The target is a Stenotrophomonas protein of the TLP18.3, Psb32 and MOLO-1 phosphatase family, possibly a single domain of it: MRSAALLLSLCCAAGAAQAAPASAADMDALLHTLKKDSVGASSAAMMVEEVPTLKALAESDRQCARTSIQSFFYVHARQSLINSLGEDGDVIVADWSRFLATPSGKGYLILTRALPESAADASVNVNDEAYAAGFDAFLGSTSFKRLDAGFDAMSVPDEFAVKLSQGLQDQCGIALKPEEIS

The starting binder is a nanobody: QVQLQESGGGLVQPGGSLRLSCAASGDIYGIIVMGWYRQAPGHQRELVAVKTSLGGIYYTESVKGRFTISRDNARKMVYLQMNSLKPEDTAVYYCNARTVRAVRFGDDEGAYWGQGTQVTVSS

Backbone model:
Amino acid sequence: MRSAALLLSLCCAAGAAQAAPASAADMDALLHTLKKDSVGASSAAMMVEEVPTLKALAESDRQCARTSIQSFFYVHARQSLINSLGEDGDVIVADWSRFLATPSGKGYLILTRALPESAADASVNVNDEAYAAGFDAFLGSTSFKRLDAGFDAMSVPDEFAVKLSQGLQDQCGIALKPEEIS
Amino acid sequence: QVQLQESGGGLVQPGGSLRLSCAASGDIYGIIVMGWYRQAPGHQRELVAVKTSLGGIYYTESVKGRFTISRDNARKMVYLQMNSLKPEDTAVYYCNARTVRAVRFGDDEGAYWGQGTQVTVSS
Repeated sequence: MRSAALLLSLCCAAGAAQAAPASAADMDALLHTLKKDSVGASSAAMMVEEVPTLKALAESDRQCARTSIQSFFYVHARQSLINSLGEDGDVIVADWSRFLATPSGKGYLILTRALPESAADASVNVNDEAYAAGFDAFLGSTSFKRLDAGFDAMSVPDEFAVKLSQGLQDQCGIALKPEEIS
Repeated sequence: QVQLQESGGGLVQPGGSLRLSCAASGDIYGIIVMGWYRQAPGHQRELVAVKTSLGGIYYTESVKGRFTISRDNARKMVYLQMNSLKPEDTAVYYCNARTVRAVRFGDDEGAYWGQGTQVTVSS
């Protein structure tokens, strides 16, 4: 504990660069580790099956639309999380990355993948005592709380119908009026 | 130690809406799963909706598209918005919160329950 605190202090002093927002690349890496890189896939699938213009497309165009729509929502979610983490988001992402590399962090990943309903009613033996201690320390941290709050604060992008329609045209050659999806 | 207090239940006509609230107090920092269960007379308690850390959400099939779970961390609240209510939704609704201990070990000390709030959907 005291040795780890000293190492963190020396690490912070040695790497004492200006705090900065999280980069898109670092957020991508974190989201991939968290198995959140499929964000937007359900929305994309739903839109392709329910929006009449998209539903009527040939399958190759429907596949392009799913990819374009999912990418749009993923990029927005990533940016929303970057914004939610604030001016020192790079430190927060680094803290998460360090945690997820520990035994407790790997246990956390197993636990979160066992959710939804099965974890609510069943035990998942992912840990011994070392895992439990690491959970308590990190779950109470600012880095955990801020990322978690960022996921809770996500919303539909401003002007999403216009931006999504433009992306479909640019990436897939699909003409969709914004009114058809908002 | 975490205490949960539900509110917002009541009597509503079919097609109506209710918003259940669950206020959490105490040491809520170890909570990784929050959710809603319900129990109708003569039936086993069933999971309705679960919200996990990092945006995980699950709904039982019979409520998808009609119910929405959400959380307000600043107010230490979890909500269940229930729209398009049906007579089949009549039950006592319980808020539930679980720590790693409850999820990992099935440990009752890591699982917290509210007292329940009655929802009745009847003409």

The site spans helices and loops of the target. The binder's CDR2 sits among target Leu34, Trp96, Tyr108, Leu147 and Phe151, while CDR1 and CDR3 meet around target Leu111. Numbering is sequential along each chain, with no antibody scheme. All structures and binding effects here are predicted by computation, not measured. Each variant is compared with the parent sequence, the best design up to that point.

Q: What do K51Y and L54D do together in CDR2?

A: Predicted affinity falls sharply, and no reliable pose emerges. The parent's Lys51 forms a salt bridge with target Asp152, and its Leu54 nestles among those hydrophobic residues. Tyrosine removes the positive charge, while aspartate brings a negative one to a greasy pocket bordered by target Asp148. Either could be responsible.

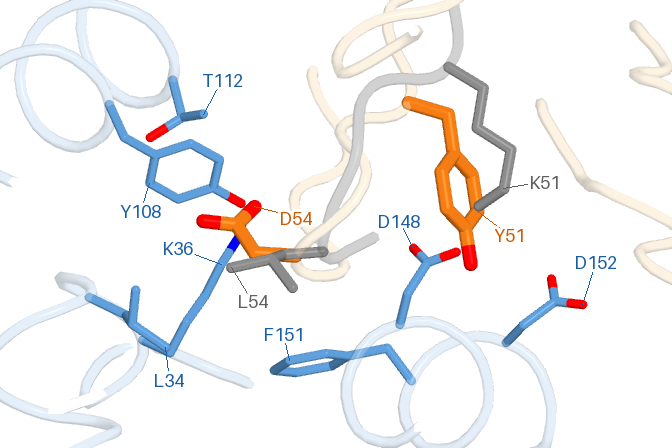
L54D and K51Y near target Lys36, Asp148, Phe151 and Asp152, with old side chains gray, new ones orange and target residues blue. These views use one predicted model apiece and draw its polar contacts as dashes; the description keeps to bonds found in a majority of the models.

Q: How does L54P fare alone?

A: It ranks lower, with no dependable pose. Besides filling the pocket, binder Leu54 hydrogen-bonds through its backbone to target Lys36 and Asp148. Proline is shorter and lacks a backbone NH, so it probably compromises both roles.

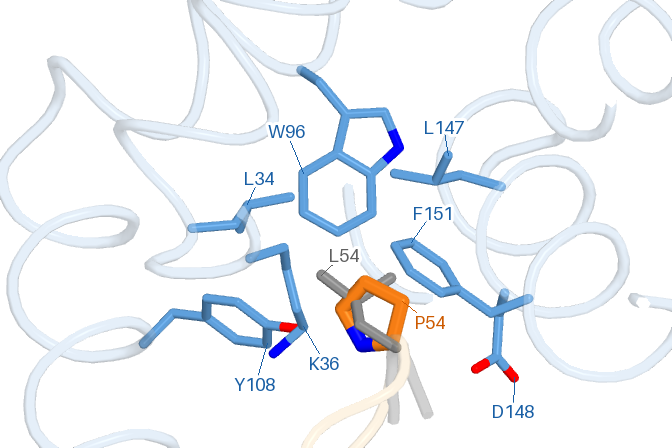
L54P among target Leu34, Lys36, Trp96 and Asp148.

Q: What about F105W in CDR3?

A: The ranking is essentially unchanged. Binder Phe105 only grazes target Asn127, and tryptophan makes no lasting contact, so there seems little to gain or lose.

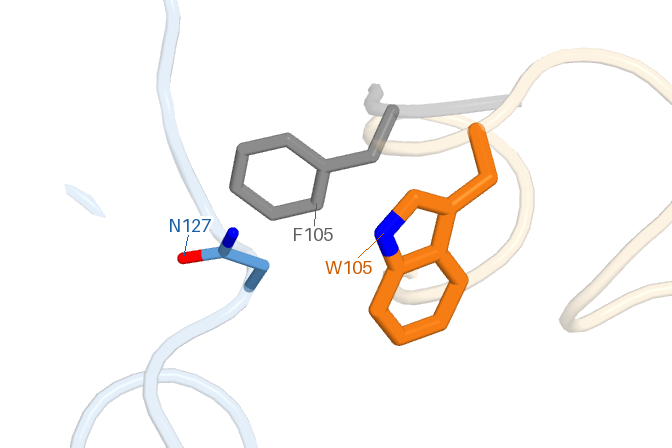
F105W beside target Asn127, with the old binder overlaid on the new pose.

Q: And Y29T in CDR1?

A: The modelled interface improves, and Y29T enters the parent sequence. Neither tyrosine nor threonine touches the target consistently, so the contacts do not explain the gain.

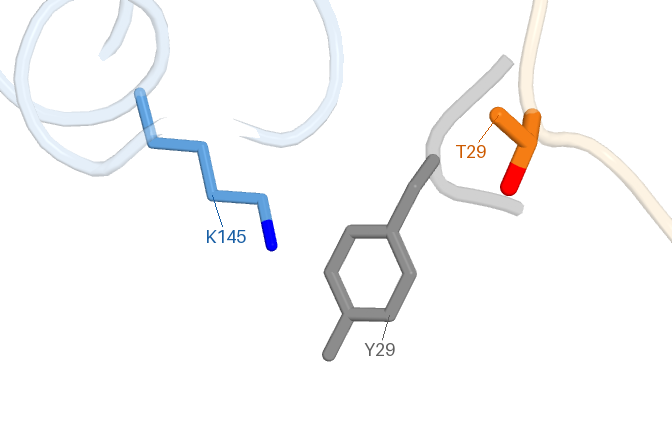
Y29T shown with target Lys145.

Q: What follows from V33M, also in CDR1?

A: Predicted affinity holds level, and the parent stays. Binder Val33 rests on target Leu111, whereas the longer methionine reaches Leu115 instead, apparently an even exchange of hydrophobic contacts.

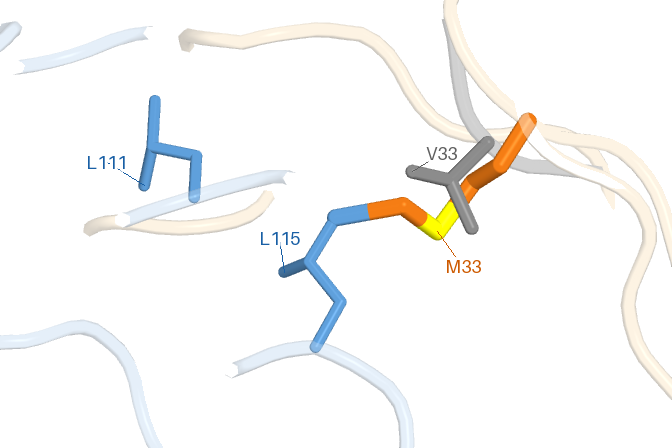
V33M near target Leu111 and Leu115.

Q: How do S53V and V103H perform as a pair?

A: The calculation strongly disfavors them. Binder Val53 still touches target Tyr108 and Phe144 but lacks serine's hydrogen bond to Tyr108. Binder His103 trades valine's packing against target Leu111 and Val124 for a hydrogen bond to Asn127, and the pose moves. The new bond seems poor compensation, though the replacements cannot be judged separately.

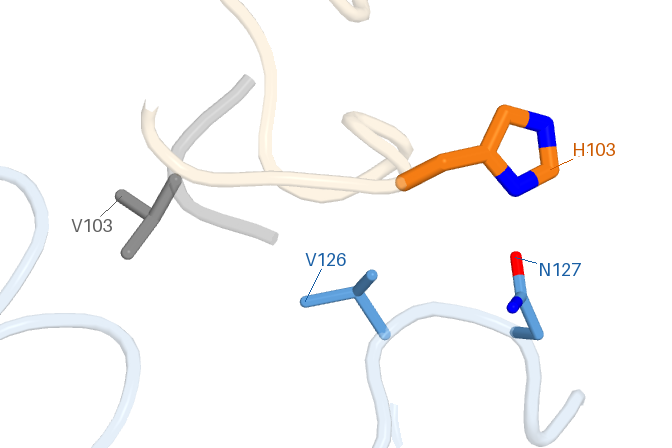
V103H near target Val126 and Asn127, with the old binder overlaid on the new pose.

Q: What happens with T99D and R104I in CDR3?

A: This variant ranks lower. Binder position 99 only brushes target Leu111 either way, and Ile104 lies against target Tyr131 where arginine lay against Val126. Binder Val100 and Phe105 pick up contacts with target Gly107 and Asp128, respectively. Both replacements make the loop more negative, which might matter near the acidic Asp128.

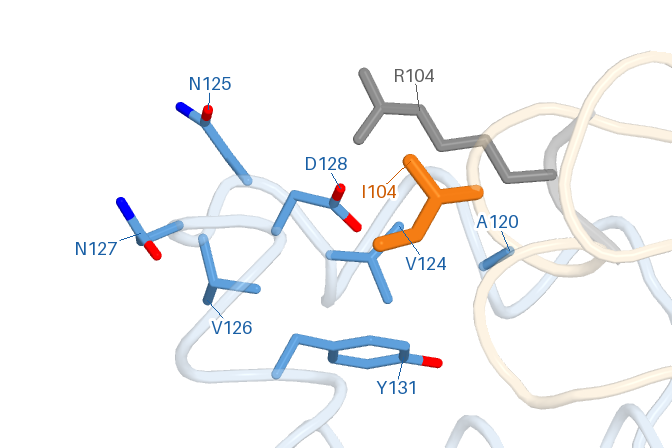
R104I near target Val126, Asp128 and Tyr131.

Q: What is the effect of I32F with G56E?

A: The modelled interface deteriorates badly, leaving no trustworthy pose. Binder Ile32 fits among target Tyr108, Leu111, Phe135 and Leu139, where an aromatic ring may be too bulky. Binder Gly56 scarcely meets target Lys36, but glutamate could restrict the CDR2 backbone.

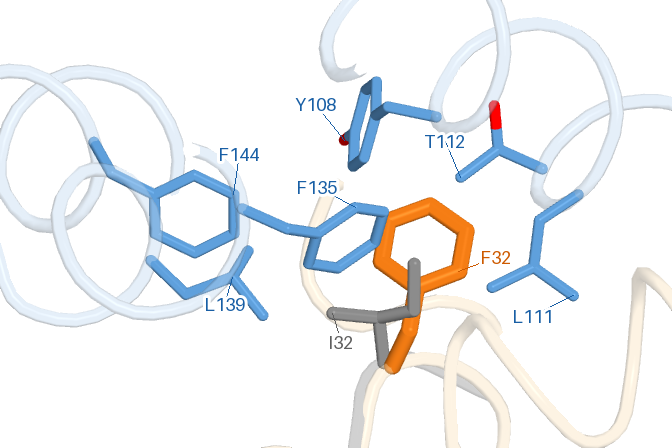
I32F among target Tyr108, Leu111, Phe135 and Leu139, with the variant overlaid on the earlier pose.

Q: How does L54I combined with T99K compare?

A: It ranks far lower. Binder Ile54 keeps the backbone hydrogen bonds and most pocket contacts, though it packs against target Lys36 in place of Asp148. Binder Lys99 skims target Leu111, as threonine does. The pose shifts, and binder Arg104 leaves target Val126. Isoleucine's branching near the backbone may fit poorly, but the lysine could also contribute.

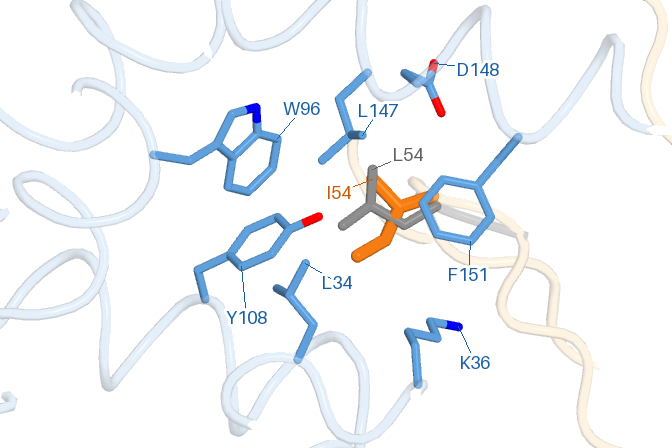
L54I among target Leu34, Lys36, Trp96 and Phe151.

Q: What do V100W and R101T bring to CDR3?

A: They bring a steep fall in predicted affinity. Binder Val100 touches target Phe135, and tryptophan extends this to Gly107, Leu111, Val126 and Tyr131. Neither residue at binder position 101 holds a contact. Broader contact need not mean better fit: the ring may crowd the site, or the arginine's charge may be missed.

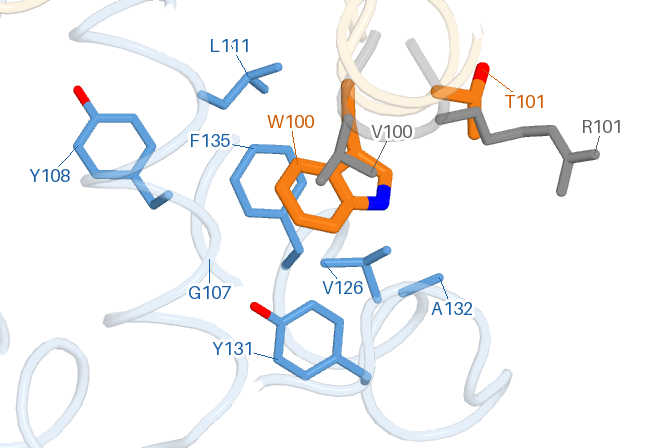
V100W and R101T near target Leu111, Val126, Tyr131 and Phe135.

Q: What comes of V33P together with Y58E?

A: Predicted affinity rises, and both join Y29T in the parent sequence. Binder Pro33 keeps valine's contact with target Leu111. Whereas binder Tyr58 grazes target Leu115 and Glu117, Glu58 packs against Arg113 and forms a salt bridge with it.

The pose shifts: binder Arg101 now hydrogen-bonds to the backbone of target Val126, and the backbone of binder Phe105 to target Glu117. Meanwhile, binder Val103 and Arg104 release target Leu111 and Val126. The charge pairing is a plausible benefit, but proline may also help by shaping CDR1.

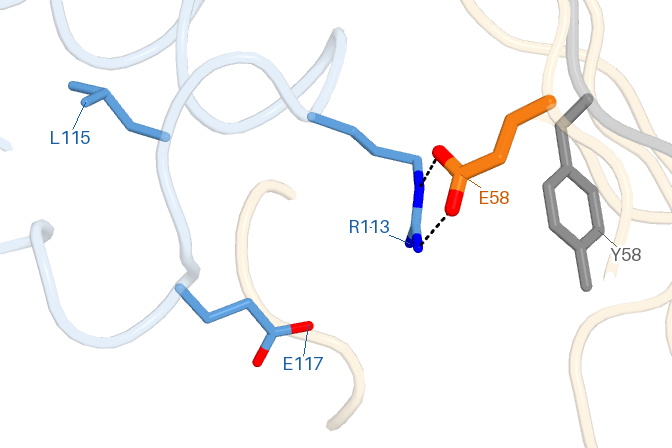
Y58E near target Arg113, Leu115 and Glu117.

Q: Where do G30I and A102F leave the design?

A: They leave it ranked far lower, without a convincing pose. Binder Gly30 lightly touches target Phe135 and Leu139, as binder Ala102 does target Leu111. These hydrophobic neighbors may offer no room for larger side chains, or CDR1 may need glycine's flexibility.

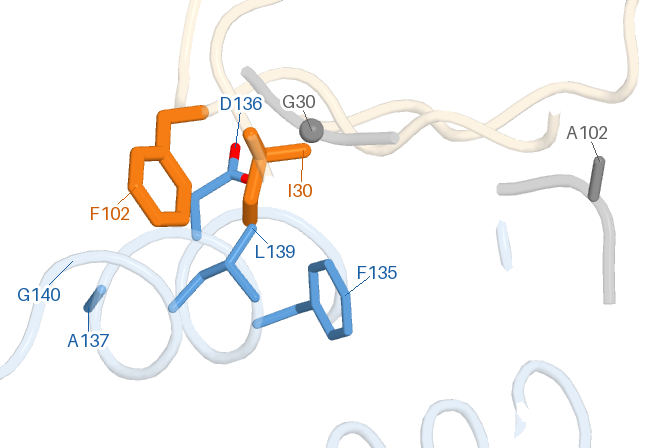
A102F and G30I shown with target Phe135 and Leu139, the variant overlaid on the earlier pose.

Q: How is L54Y with E109Q judged?

A: It is heavily disfavored by the calculation, which finds no reliable pose. Binder Glu109 hardly touches target Asn127, while Leu54 is surrounded by target residues. Tyrosine overfilling the pocket is therefore the likelier cause, though it is not tested alone.

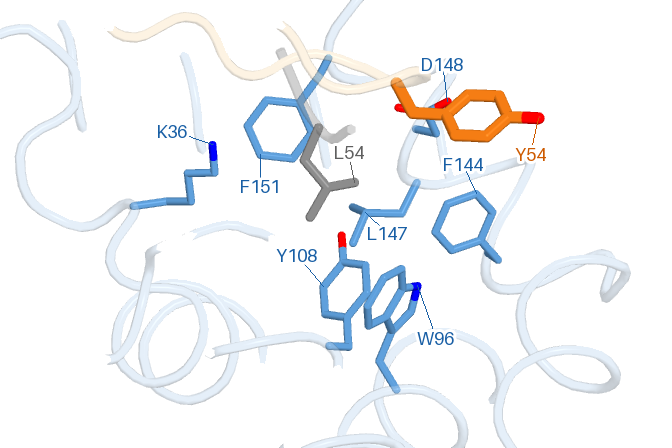
L54Y among target Trp96, Tyr108, Leu147 and Phe151, with the variant overlaid on the earlier pose.

Q: What does L54N do by itself?

A: Predicted affinity falls steeply, and the pose becomes uncertain. Asparagine is close to leucine in size, but its polar amide presumably suits target Leu34, Trp96, Leu147 and Phe151 poorly. Together with the other variants here, this suggests a need for both hydrophobicity and the right shape.

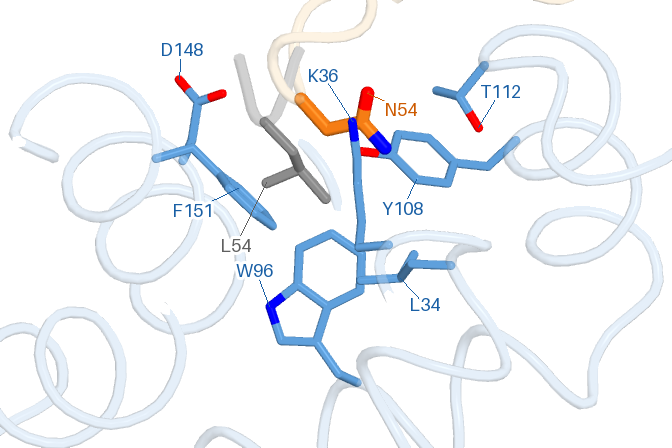
L54N near target Leu34, Trp96, Asp148 and Phe151.

Q: What results from M34T plus E58Y?

A: The modelled interface deteriorates greatly, with no credible pose. Restoring tyrosine removes the charge that pairs binder Glu58 with target Arg113, consistent with that bridge mattering. However, binder Met34, which has no steady target contact, may support the nanobody's fold, so the cause remains open.

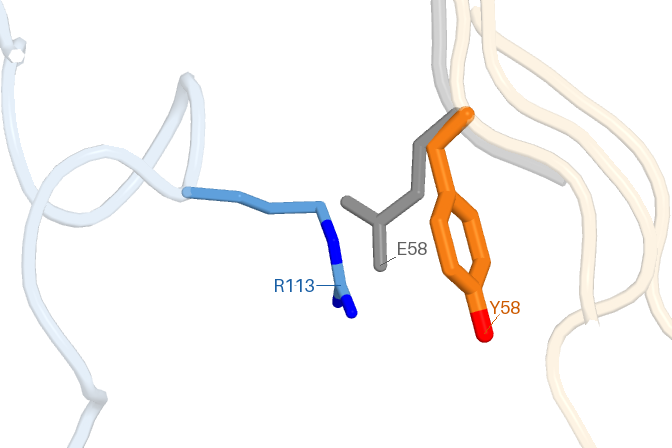
E58Y beside target Arg113, with the variant overlaid on the earlier pose.

Q: What does T52D change in CDR2?

A: The design ranks much lower. Binder Asp52 lies against target Thr112, just as threonine does. Binder Ile32 and Val103 gain contacts with target Tyr108 and Leu111, respectively, while binder Phe105 loses its backbone bond to target Glu117. Partly burying an unpaired charge may be the cost, although the contacts alone do not settle it.

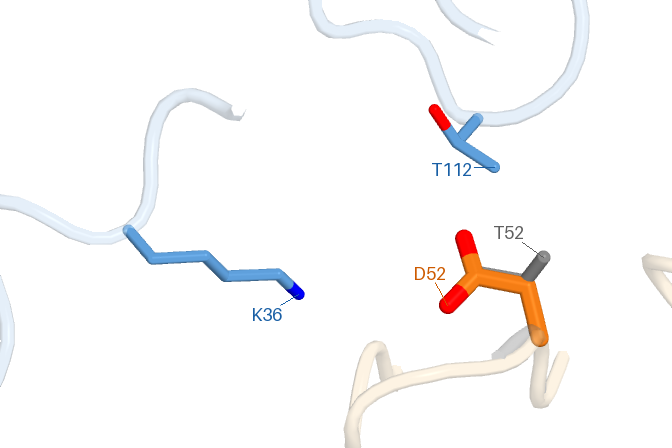
T52D near target Lys36 and Thr112.

The best design overall carries Y29T, V33P and Y58E. It ranks far higher than the start, and its interface is predicted with moderate confidence.

Its sequence is: QVQLQESGGGLVQPGGSLRLSCAASGDITGIIPMGWYRQAPGHQRELVAVKTSLGGIEYTESVKGRFTISRDNARKMVYLQMNSLKPEDTAVYYCNARTVRAVRFGDDEGAYWGQGTQVTVSS

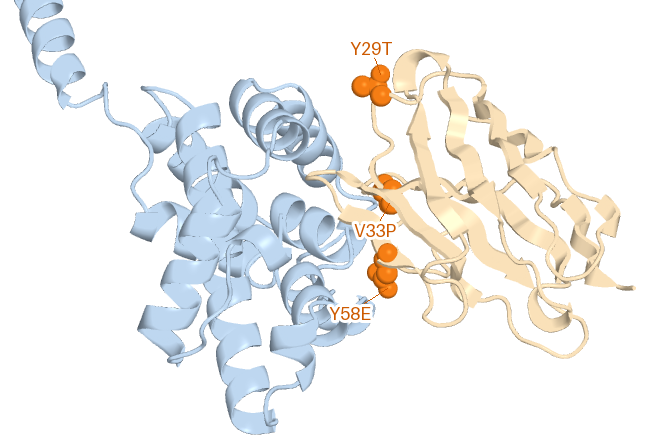
The final complex, with the target pale blue, the binder pale orange and side chains that differ from the start as orange spheres.

For this target, the predictions favor a CDR2 anchored by leucine at binder position 54, filling the pocket of target Leu34, Trp96, Leu147 and Phe151 while its backbone bonds to Lys36 and Asp148. Nearby, they favor a small hydrogen-bonding Ser53 facing target Tyr108, a neutral Thr52 against target Thr112 and, alongside Pro33, an acidic Glu58 opposite target Arg113.

The modelled interface also relies on compact hydrophobic residues: binder Ile32 and Pro33 around target Leu111, binder Val100 against target Tyr131 and Phe135, and binder Val103 against target Ile110. Binder Arg101 adds a salt bridge to target Glu129. Threonine is preferred to tyrosine at binder position 29, for reasons the contacts do not reveal.

The calculations argue against proline or asparagine at binder position 54 and aspartate at 52. Other replacements at 54 and bulkier residues at 30, 32, 100 and 102 also look risky, although that evidence comes only from paired replacements.